Designing a minibinder against an aspartate/glutamate racemase

The surface this binder covers is a mostly helical patch on an aspartate/glutamate racemase from Bacillales, where aromatic and aliphatic side chains lie among charged and polar ones. The binder is a miniprotein of 91 residues. All structures and binding effects here come from computation, with none measured in the laboratory.

Target sequence: MKIGVIHATCNAVPPLNEAFKKLAPDVTVLNFVNENIQYYANQIDGIDDKLYREFASITFTAQEAGVNAIIVACTVLTPYVDVMKPFISVPILAVDRPMLENAAQNYEKVGVVATNAPSVPATKAQVEKLAKEYGKEIEVDTEISTQAFAELKAGNEAEHNRLNCHAAAELKKRGCEAIILAQITQASAESETKKIEIPILTSPREAVKAVFEAIEENQLSNR

Starting binder sequence: DLEEDLKDFIEFLYKDQIEVDIKYDEDKDTYLITVKPLDPNGEAKFGFRGDFPDNITIVDIDGNTLVLKFRDNDDVKKEIAKALVDLFVDR

A model of the two together, with the target as the first chain:
């Protein structure tokens, strides 16, 4: 069984590879990386139609490699995935979508810990939108630790993880029932953050679980 | 539905750069897709990076129009989407 993972940067590869190694060690993971996508996105400070076409091109490359499913490992690409699904023959999912669905489905108040400012409003908006689609309201509280991001970049993973846990603890004190670690790179903080004894949701763990469910459902639909 | 899915796909990937008309010929069980660049000066032209499979017929290409003819099935859907991603507008 082969899973294709689409990346705009090499730095996003390890968290998902580690989740697959832990949860499904017999699965082959093929990483399709185009660093020019992130480079160009930084130049225009955003994502435009040209970048979406580059994502689409590499998505079809992954399909042609004969993968059983595709994960798009770039935050907040649910609209892209929804548009592509009718034209992709295997299950395709955005890496953060299963985590956000879990949060929206299962809790009345959730906390979002992010390590950069843009991730906060994007994650909050998606959780709120999903909850509305499920016919419910959800309260979303947020904490940002830009220091945690700086520590991760400096190679100080232990301090990164501690700062994530600290932010999550503040959200727990404010009544959050579960914590979303918004960035895929925050997945390394999961073990430390679990010490606060409420559910900690991460995109790599939830994506690995969801992709196998989607493969199974797709096989039943194609019988 | 194929027509709606293709319109959403094209609007997302090309926004205001092209316009699309999709017609279904019930007698022949075929779709006809006409794609034109939104270029008020008439200078834009289509180009392709990829190949079309044998089950998609290119009916007409001039400097401003691409017309594709195909039968609806899951394999053709995927090939058309891939071909449209390889399409570019040269100005």

In the starting model, the binder's first helix lies against target Y52, R53, P79, Y80, V83, M84, P86 and F87. The loop after it reaches D49 and R53, and the second helix meets A56, S57, F60, E64 and F87. Mutations are always in the binder. Each mutant is made from and compared with the baseline, the best design up to that point.

Q: What does D5->M do in the first helix?

A: It brings a predicted loss. Binder D5 rests against target P86 and F87, whereas the methionine mutant cannot be placed reliably on the target. A greasier side chain might seem to suit those rings, and the contacts do not explain why it fares worse. D5 stays.

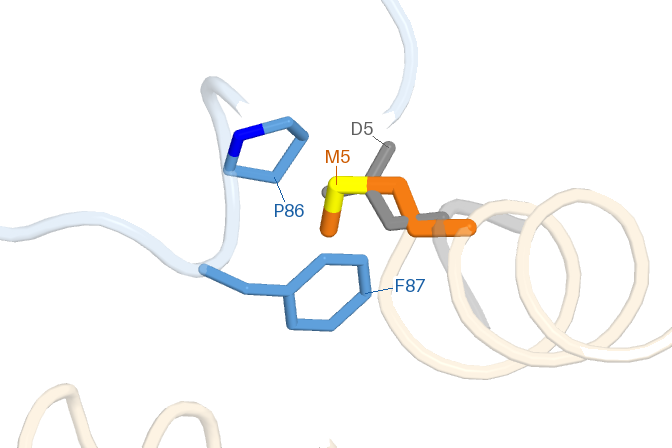
D5->M beside target P86 and F87, with the old side chain in gray, the new one in orange and target residues in blue. Dashes in these pictures mark polar contacts in a single prediction; some don't hold up in repeat predictions, and the text doesn't count them.

Q: How does F12->L fare together with K77->R?

A: The predicted gain is large, and this mutant becomes the baseline. In the first helix, leucine keeps phenylalanine's contacts with target Y52, Y80 and V83 but gives up P79. In the second, arginine settles against target P86 and F87, which lysine only grazes. Leucine may fit its aromatic surroundings more easily, and arginine's flat tip can lie along a ring, but the credit belongs to the pair.

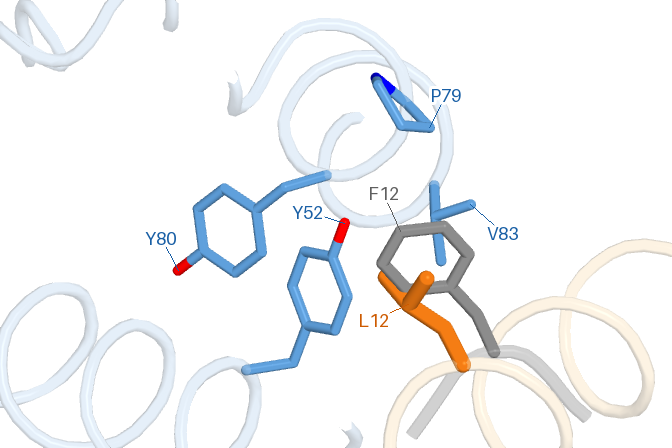
F12->L with target Y52, P79, Y80 and V83.

Q: What happens with L13->H, at the end of the first helix?

A: A large loss is predicted. Binder L13 nestles against target Y52 and R53, and its backbone hydrogen-bonds to R53. With histidine, the model finds no dependable binding arrangement. A rigid, polar ring is probably a poor substitute for leucine in this spot, and the baseline stands.

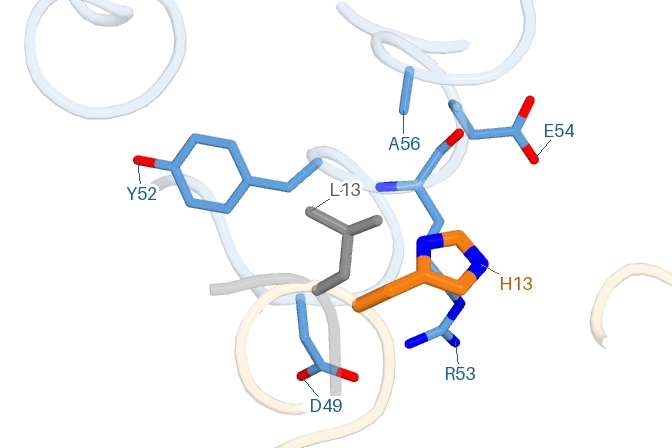
L13->H laid onto the earlier design's pose, with target D49, Y52, R53, E54 and A56.

Q: What comes of combining K15->P and F88->M?

A: A predicted gain, so both are carried forward. Loop position 15 touches target D49 as either lysine or proline. On a binder strand, M88 brushes target R53, whereas F88 has no lasting contact. Proline may steady the loop, though these small contact changes do not reveal which mutation matters.

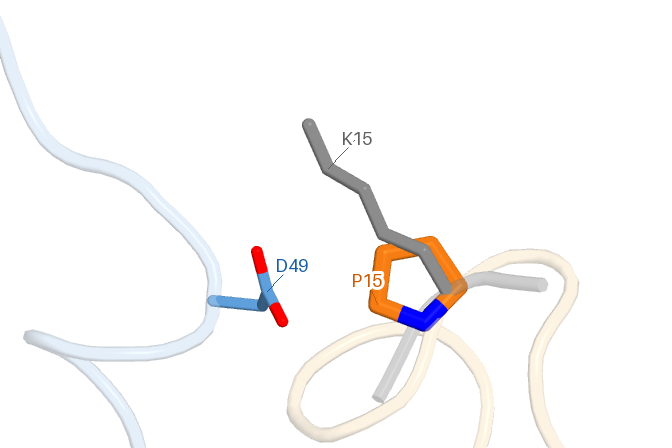
K15->P next to target D49.

Q: How does the design respond to L13->D?

A: With a large predicted loss. Leucine lies against target Y52, R53 and A56 in the current baseline, and the aspartate mutant has no trustworthy placement. Pairing an acid with R53 looks attractive, but the site seems to need leucine's nonpolar bulk more than a complementary charge. L13 is kept.

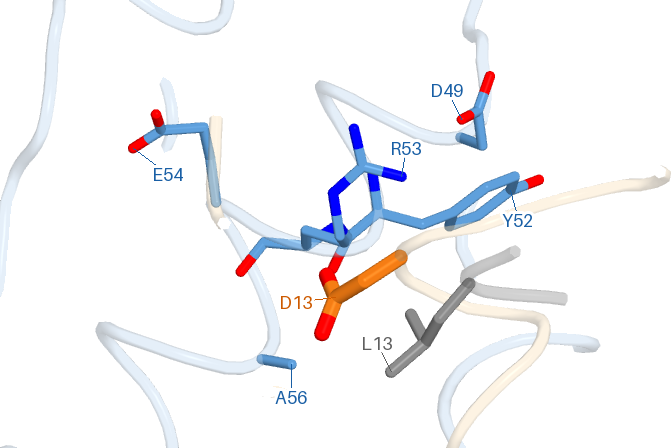
L13->D laid onto the earlier design's pose, with target D49, Y52, R53, E54 and A56.

Q: What is the effect of A81->G in the second helix?

A: The prediction is essentially unchanged. Alanine's methyl group sits against target F60 and F87, while glycine only skims them. That contact appears dispensable, but removing it offers no advantage, so the baseline retains alanine.

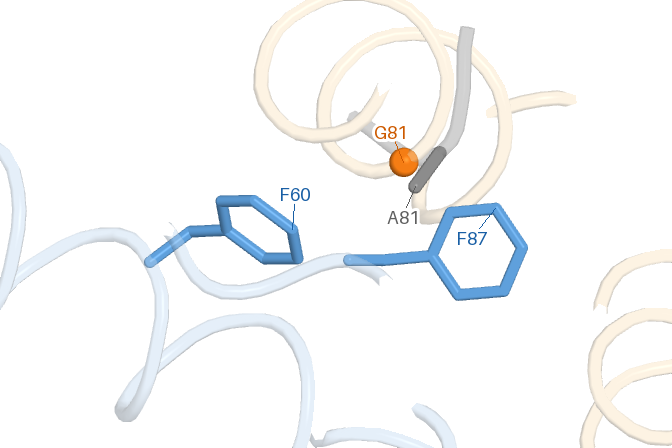
A81->G with target F60 and F87.

Q: What about R77->E with V85->K, both in the second helix?

A: Together they give a large predicted loss and are dropped. Binder R77 leans on target F87, and V85 covers A56, S57 and F60, but the mutant's position on the target is uncertain. Lysine may be too long and charged for valine's close-fitting site, although the charge reversal at 77 could also contribute.

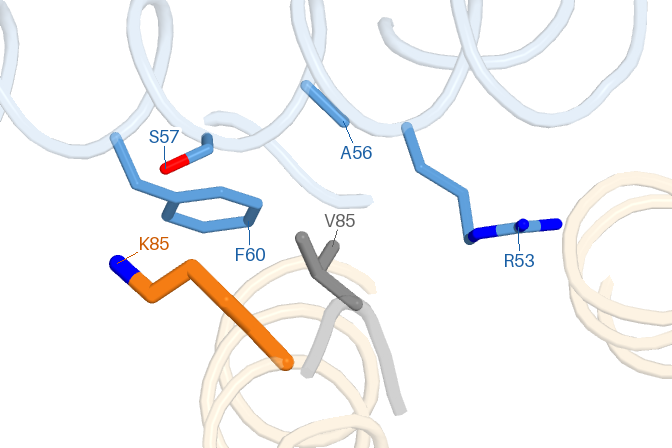
V85->K laid onto the earlier design's pose, with target R53, A56, S57 and F60.

Q: Where do L12->Y and K82->R take the design?

A: To a large predicted loss, leaving the baseline as it is. Tyrosine touches the same target residues as leucine: Y52, Y80 and V83. In the second helix, K82 lies against target F60 and forms a salt bridge with E64, while arginine merely touches E64. Keeping a positive charge thus does not guarantee keeping a salt bridge. That change, a bulkier ring at 12, or both could be responsible.

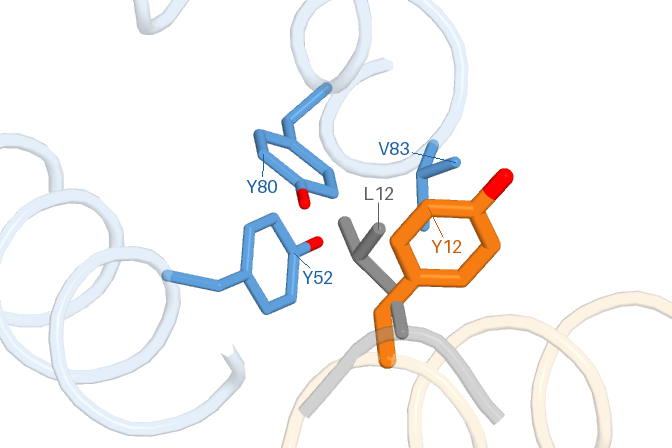
L12->Y among target Y52, Y80 and V83.

Q: What do D8->L and F9->L do in the first helix?

A: They produce no clear predicted change and are not adopted. Binder L8 makes fuller contact with target V83 than aspartate does. L9 keeps phenylalanine's contacts with V83 and F87 but loses M84. The effects may offset each other, or both may be small.

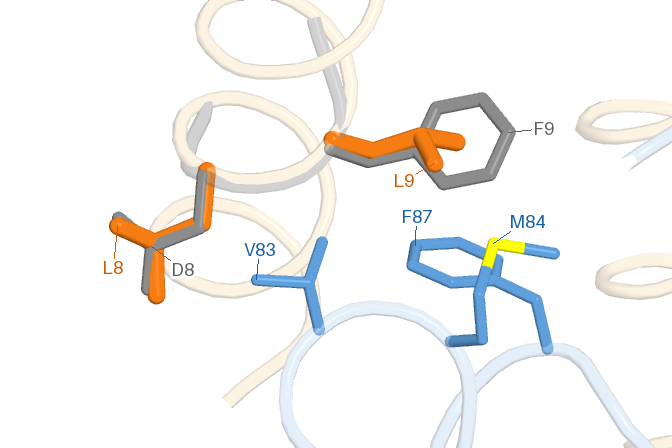
F9->L and D8->L with target V83, M84 and F87.

Q: How does L13->A fare alongside P15->K?

A: The pair incurs a large predicted loss. Alanine preserves the backbone hydrogen bond to target R53 and still touches Y52 and R53, but no longer reaches A56. K15 only grazes target D49, and binder F9 picks up Y52. Alanine may leave the site underfilled, though removing proline clouds that reading. Neither mutation is kept.

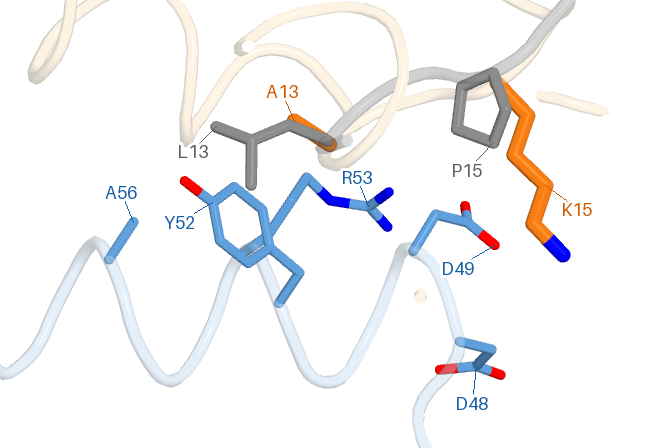
L13->A and P15->K with target D48, D49, Y52, R53 and A56.

Q: What follows from L12->I plus M88->Y?

A: A loss is predicted, and the baseline holds. Isoleucine adds target P79 to leucine's contacts with Y52, Y80 and V83, while Y88 gives up methionine's light touch on R53. Isoleucine branches close to the backbone and may suit the helix less well, but its effect cannot be separated from tyrosine's.

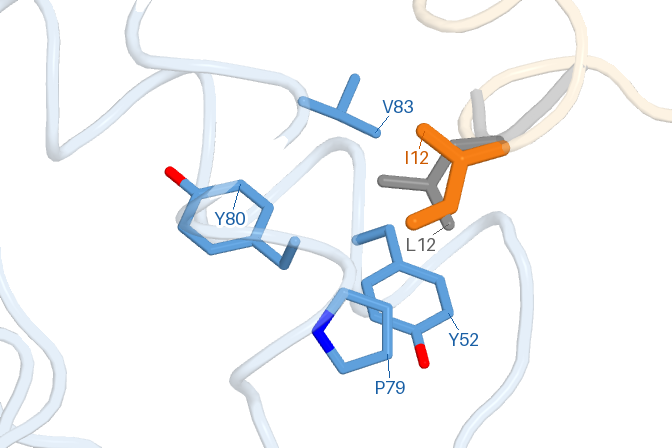
L12->I with target Y52, P79, Y80 and V83.

Q: What does K78->S do in the second helix?

A: It earns a predicted gain and joins the baseline. Lysine makes only glancing contact with target F60, Q63, F87 and S89. Serine hydrogen-bonds to Q63 and to the backbone of F87, and binder K82 now also rests against E64. A short side chain with a well-placed hydroxyl seems to serve this polar spot better than a long, mobile one.

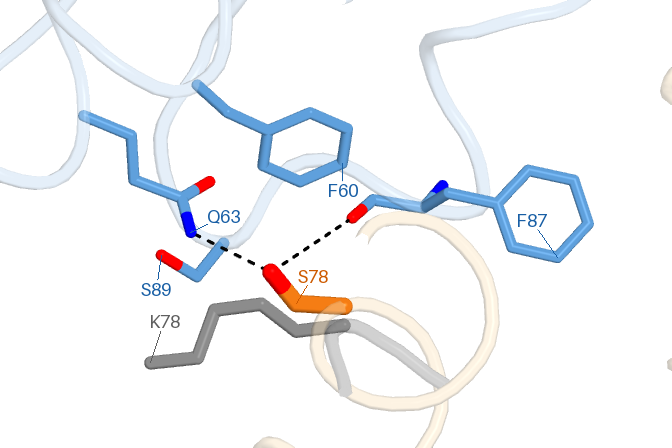
K78->S with target F60, Q63, F87 and S89.

Q: What is the result of L13->Q?

A: The predicted loss is large, so leucine remains. Glutamine keeps the backbone hydrogen bond and contact with target R53, touches Y52, and adds a hydrogen bond to the R53 backbone. Elsewhere, binder F9 gains target V83, but binder V85 loses S57 and F60. The extra bond apparently cannot repay the cost of a polar group here and looser contact along the second helix.

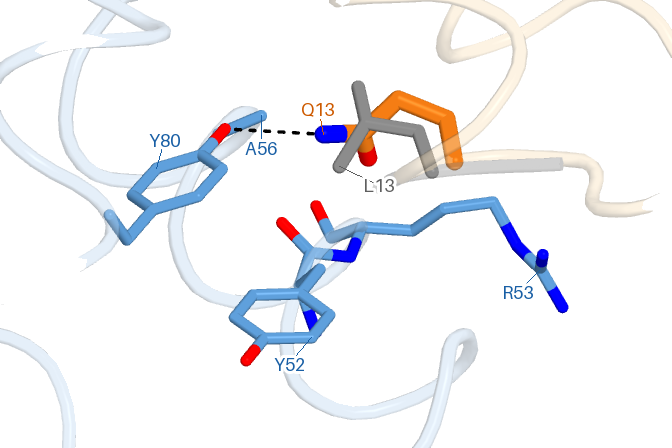
L13->Q with target Y52, R53, A56 and Y80.

Q: How do L13->W and A81->M fare as a pair?

A: They cause a large predicted loss and are discarded. In the baseline, L13 meets target R53 and A81 meets F60 and F87, whereas the mutant yields no reliable complex. Both side chains grow, so crowding is plausible at either site.

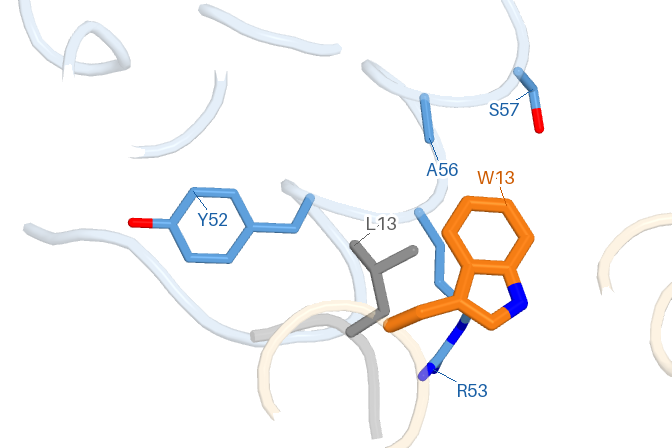
L13->W with target Y52, R53, A56 and S57.

Q: What happens when P15->T accompanies V85->F?

A: The outcome is a large predicted loss, and the baseline is retained. T15 still touches target D49 and adds a hydrogen bond to it through its own backbone. F85 adds target R53 to valine's A56, S57 and F60, but binder A81 loses F60. The larger ring may prop the helix away, or the loop may miss proline's stiffness.

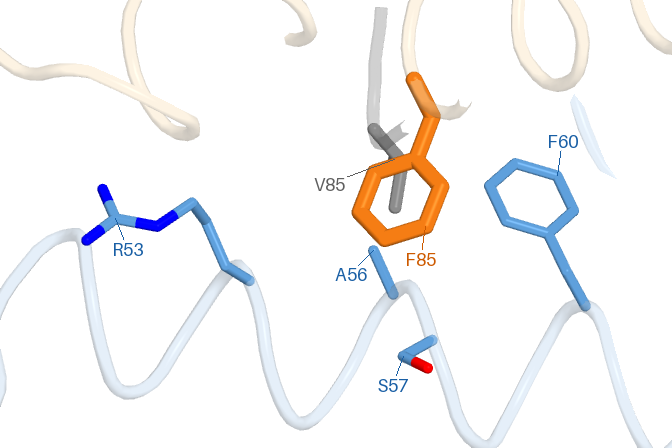
V85->F with target R53, A56, S57 and F60.

Q: What about L12->V combined with A81->G?

A: This mutant shows a predicted loss and is set aside. Valine still touches target Y52, Y80 and V83, while glycine hardly meets F60 and F87. Binder F9 gains V83, but S78 loses its bond to the F87 backbone and K82 fits less closely against E64. Since A81->G alone is neutral on an earlier baseline, suspicion falls on the shorter valine.

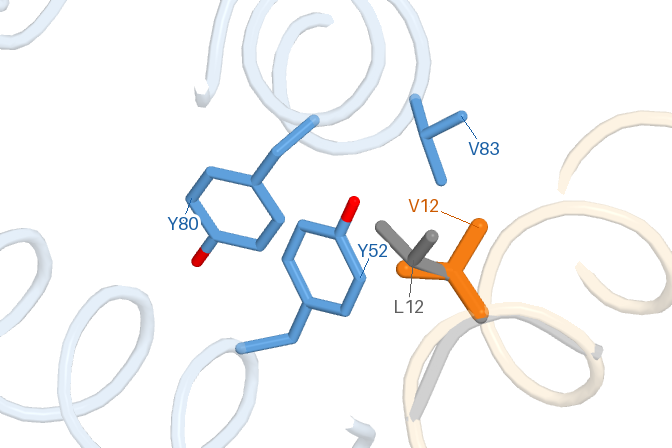
L12->V with target Y52, Y80 and V83.

Q: What effect does L12->M have with R77->D?

A: The prediction stays about level, and so the baseline is unchanged. Methionine retains target Y52, Y80 and V83 and adds P79. Aspartate only brushes P86 and F87, where arginine rests on F87. Unless the effects cancel, position 12 accepts a flexible nonpolar chain and 77 needs no positive charge. That points tentatively to V85->K as the problem in the earlier pairing with R77->E.

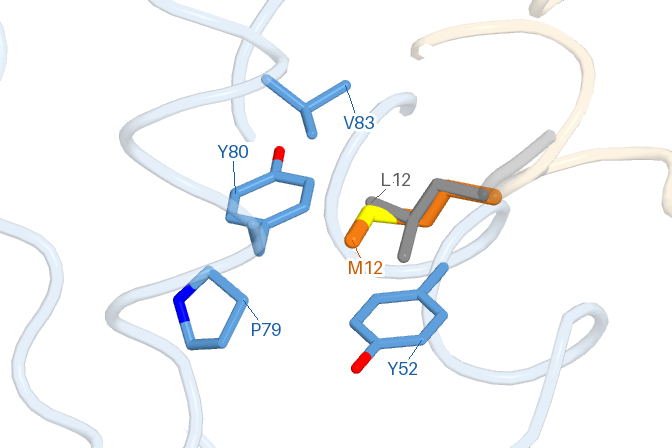
L12->M with target Y52, P79, Y80 and V83.

Q: What comes of D21->S together with A81->G?

A: There is no appreciable predicted change, and neither is adopted. Position 21, on a binder strand, has no persistent target contact with either side chain. Glycine again draws back from target F60 and F87. Binder L13 gains A56 while S78 loses its bond to the F87 backbone, suggesting that this bond is not essential by itself.

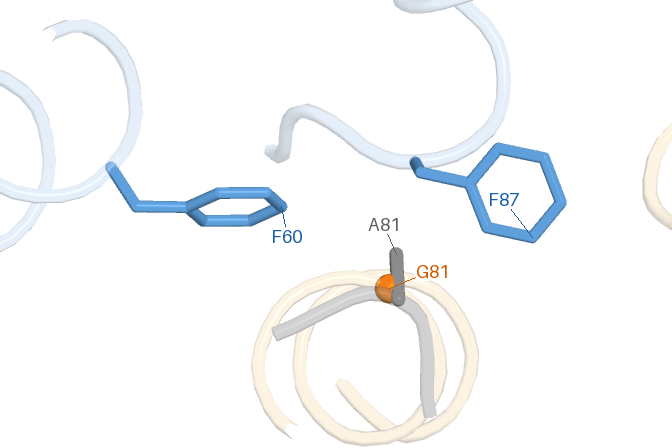
A81->G beside target F60 and F87.

The best design overall carries F12->L, K15->P, K77->R, K78->S and F88->M. It shows a large predicted gain over the start, with a confidently modelled interface.

Final binder sequence: DLEEDLKDFIELLYPDQIEVDIKYDEDKDTYLITVKPLDPNGEAKFGFRGDFPDNITIVDIDGNTLVLKFRDNDDVRSEIAKALVDLMVDR

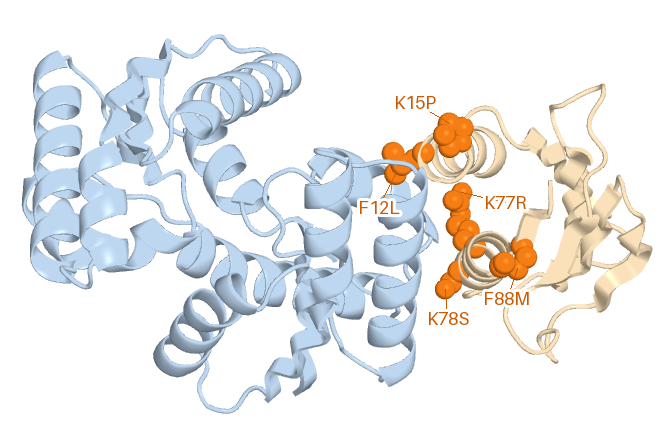
The whole final complex, with the target in pale blue, the binder in pale orange and side chains that differ from the start as orange spheres.

On this target, the predictions favor nonpolar side chains of moderate size at the heart of the interface. Binder position 13, beside target R53, wants leucine: every mutant that replaces it suffers a large predicted loss. Position 12, against Y52, Y80 and V83, does best with leucine or perhaps methionine, while aromatic residues, isoleucine and valine appear in poorer designs. Compact V85 suits A56, S57 and F60, though its replacements, like those at 12, come only in paired mutations.

Target F87 is surrounded by binder L2, D5, L6, F9, R77 and A81, with alanine or glycine tolerated at 81. Among the polar contacts, the predictions favor serine at 78 for Q63 and the F87 backbone, and lysine at 82 for the salt bridge to E64. Loop residues P15 and Q17 meet D49, with proline favored at 15 and Q17 untested.

The predictions argue against methionine at 5, any of the tested replacements at 13 and, less certainly, bulky or charged residues at 85. They also warn against judging a mutation by added contacts alone, since several mutants gain a hydrogen bond or a neighbor and still fare worse.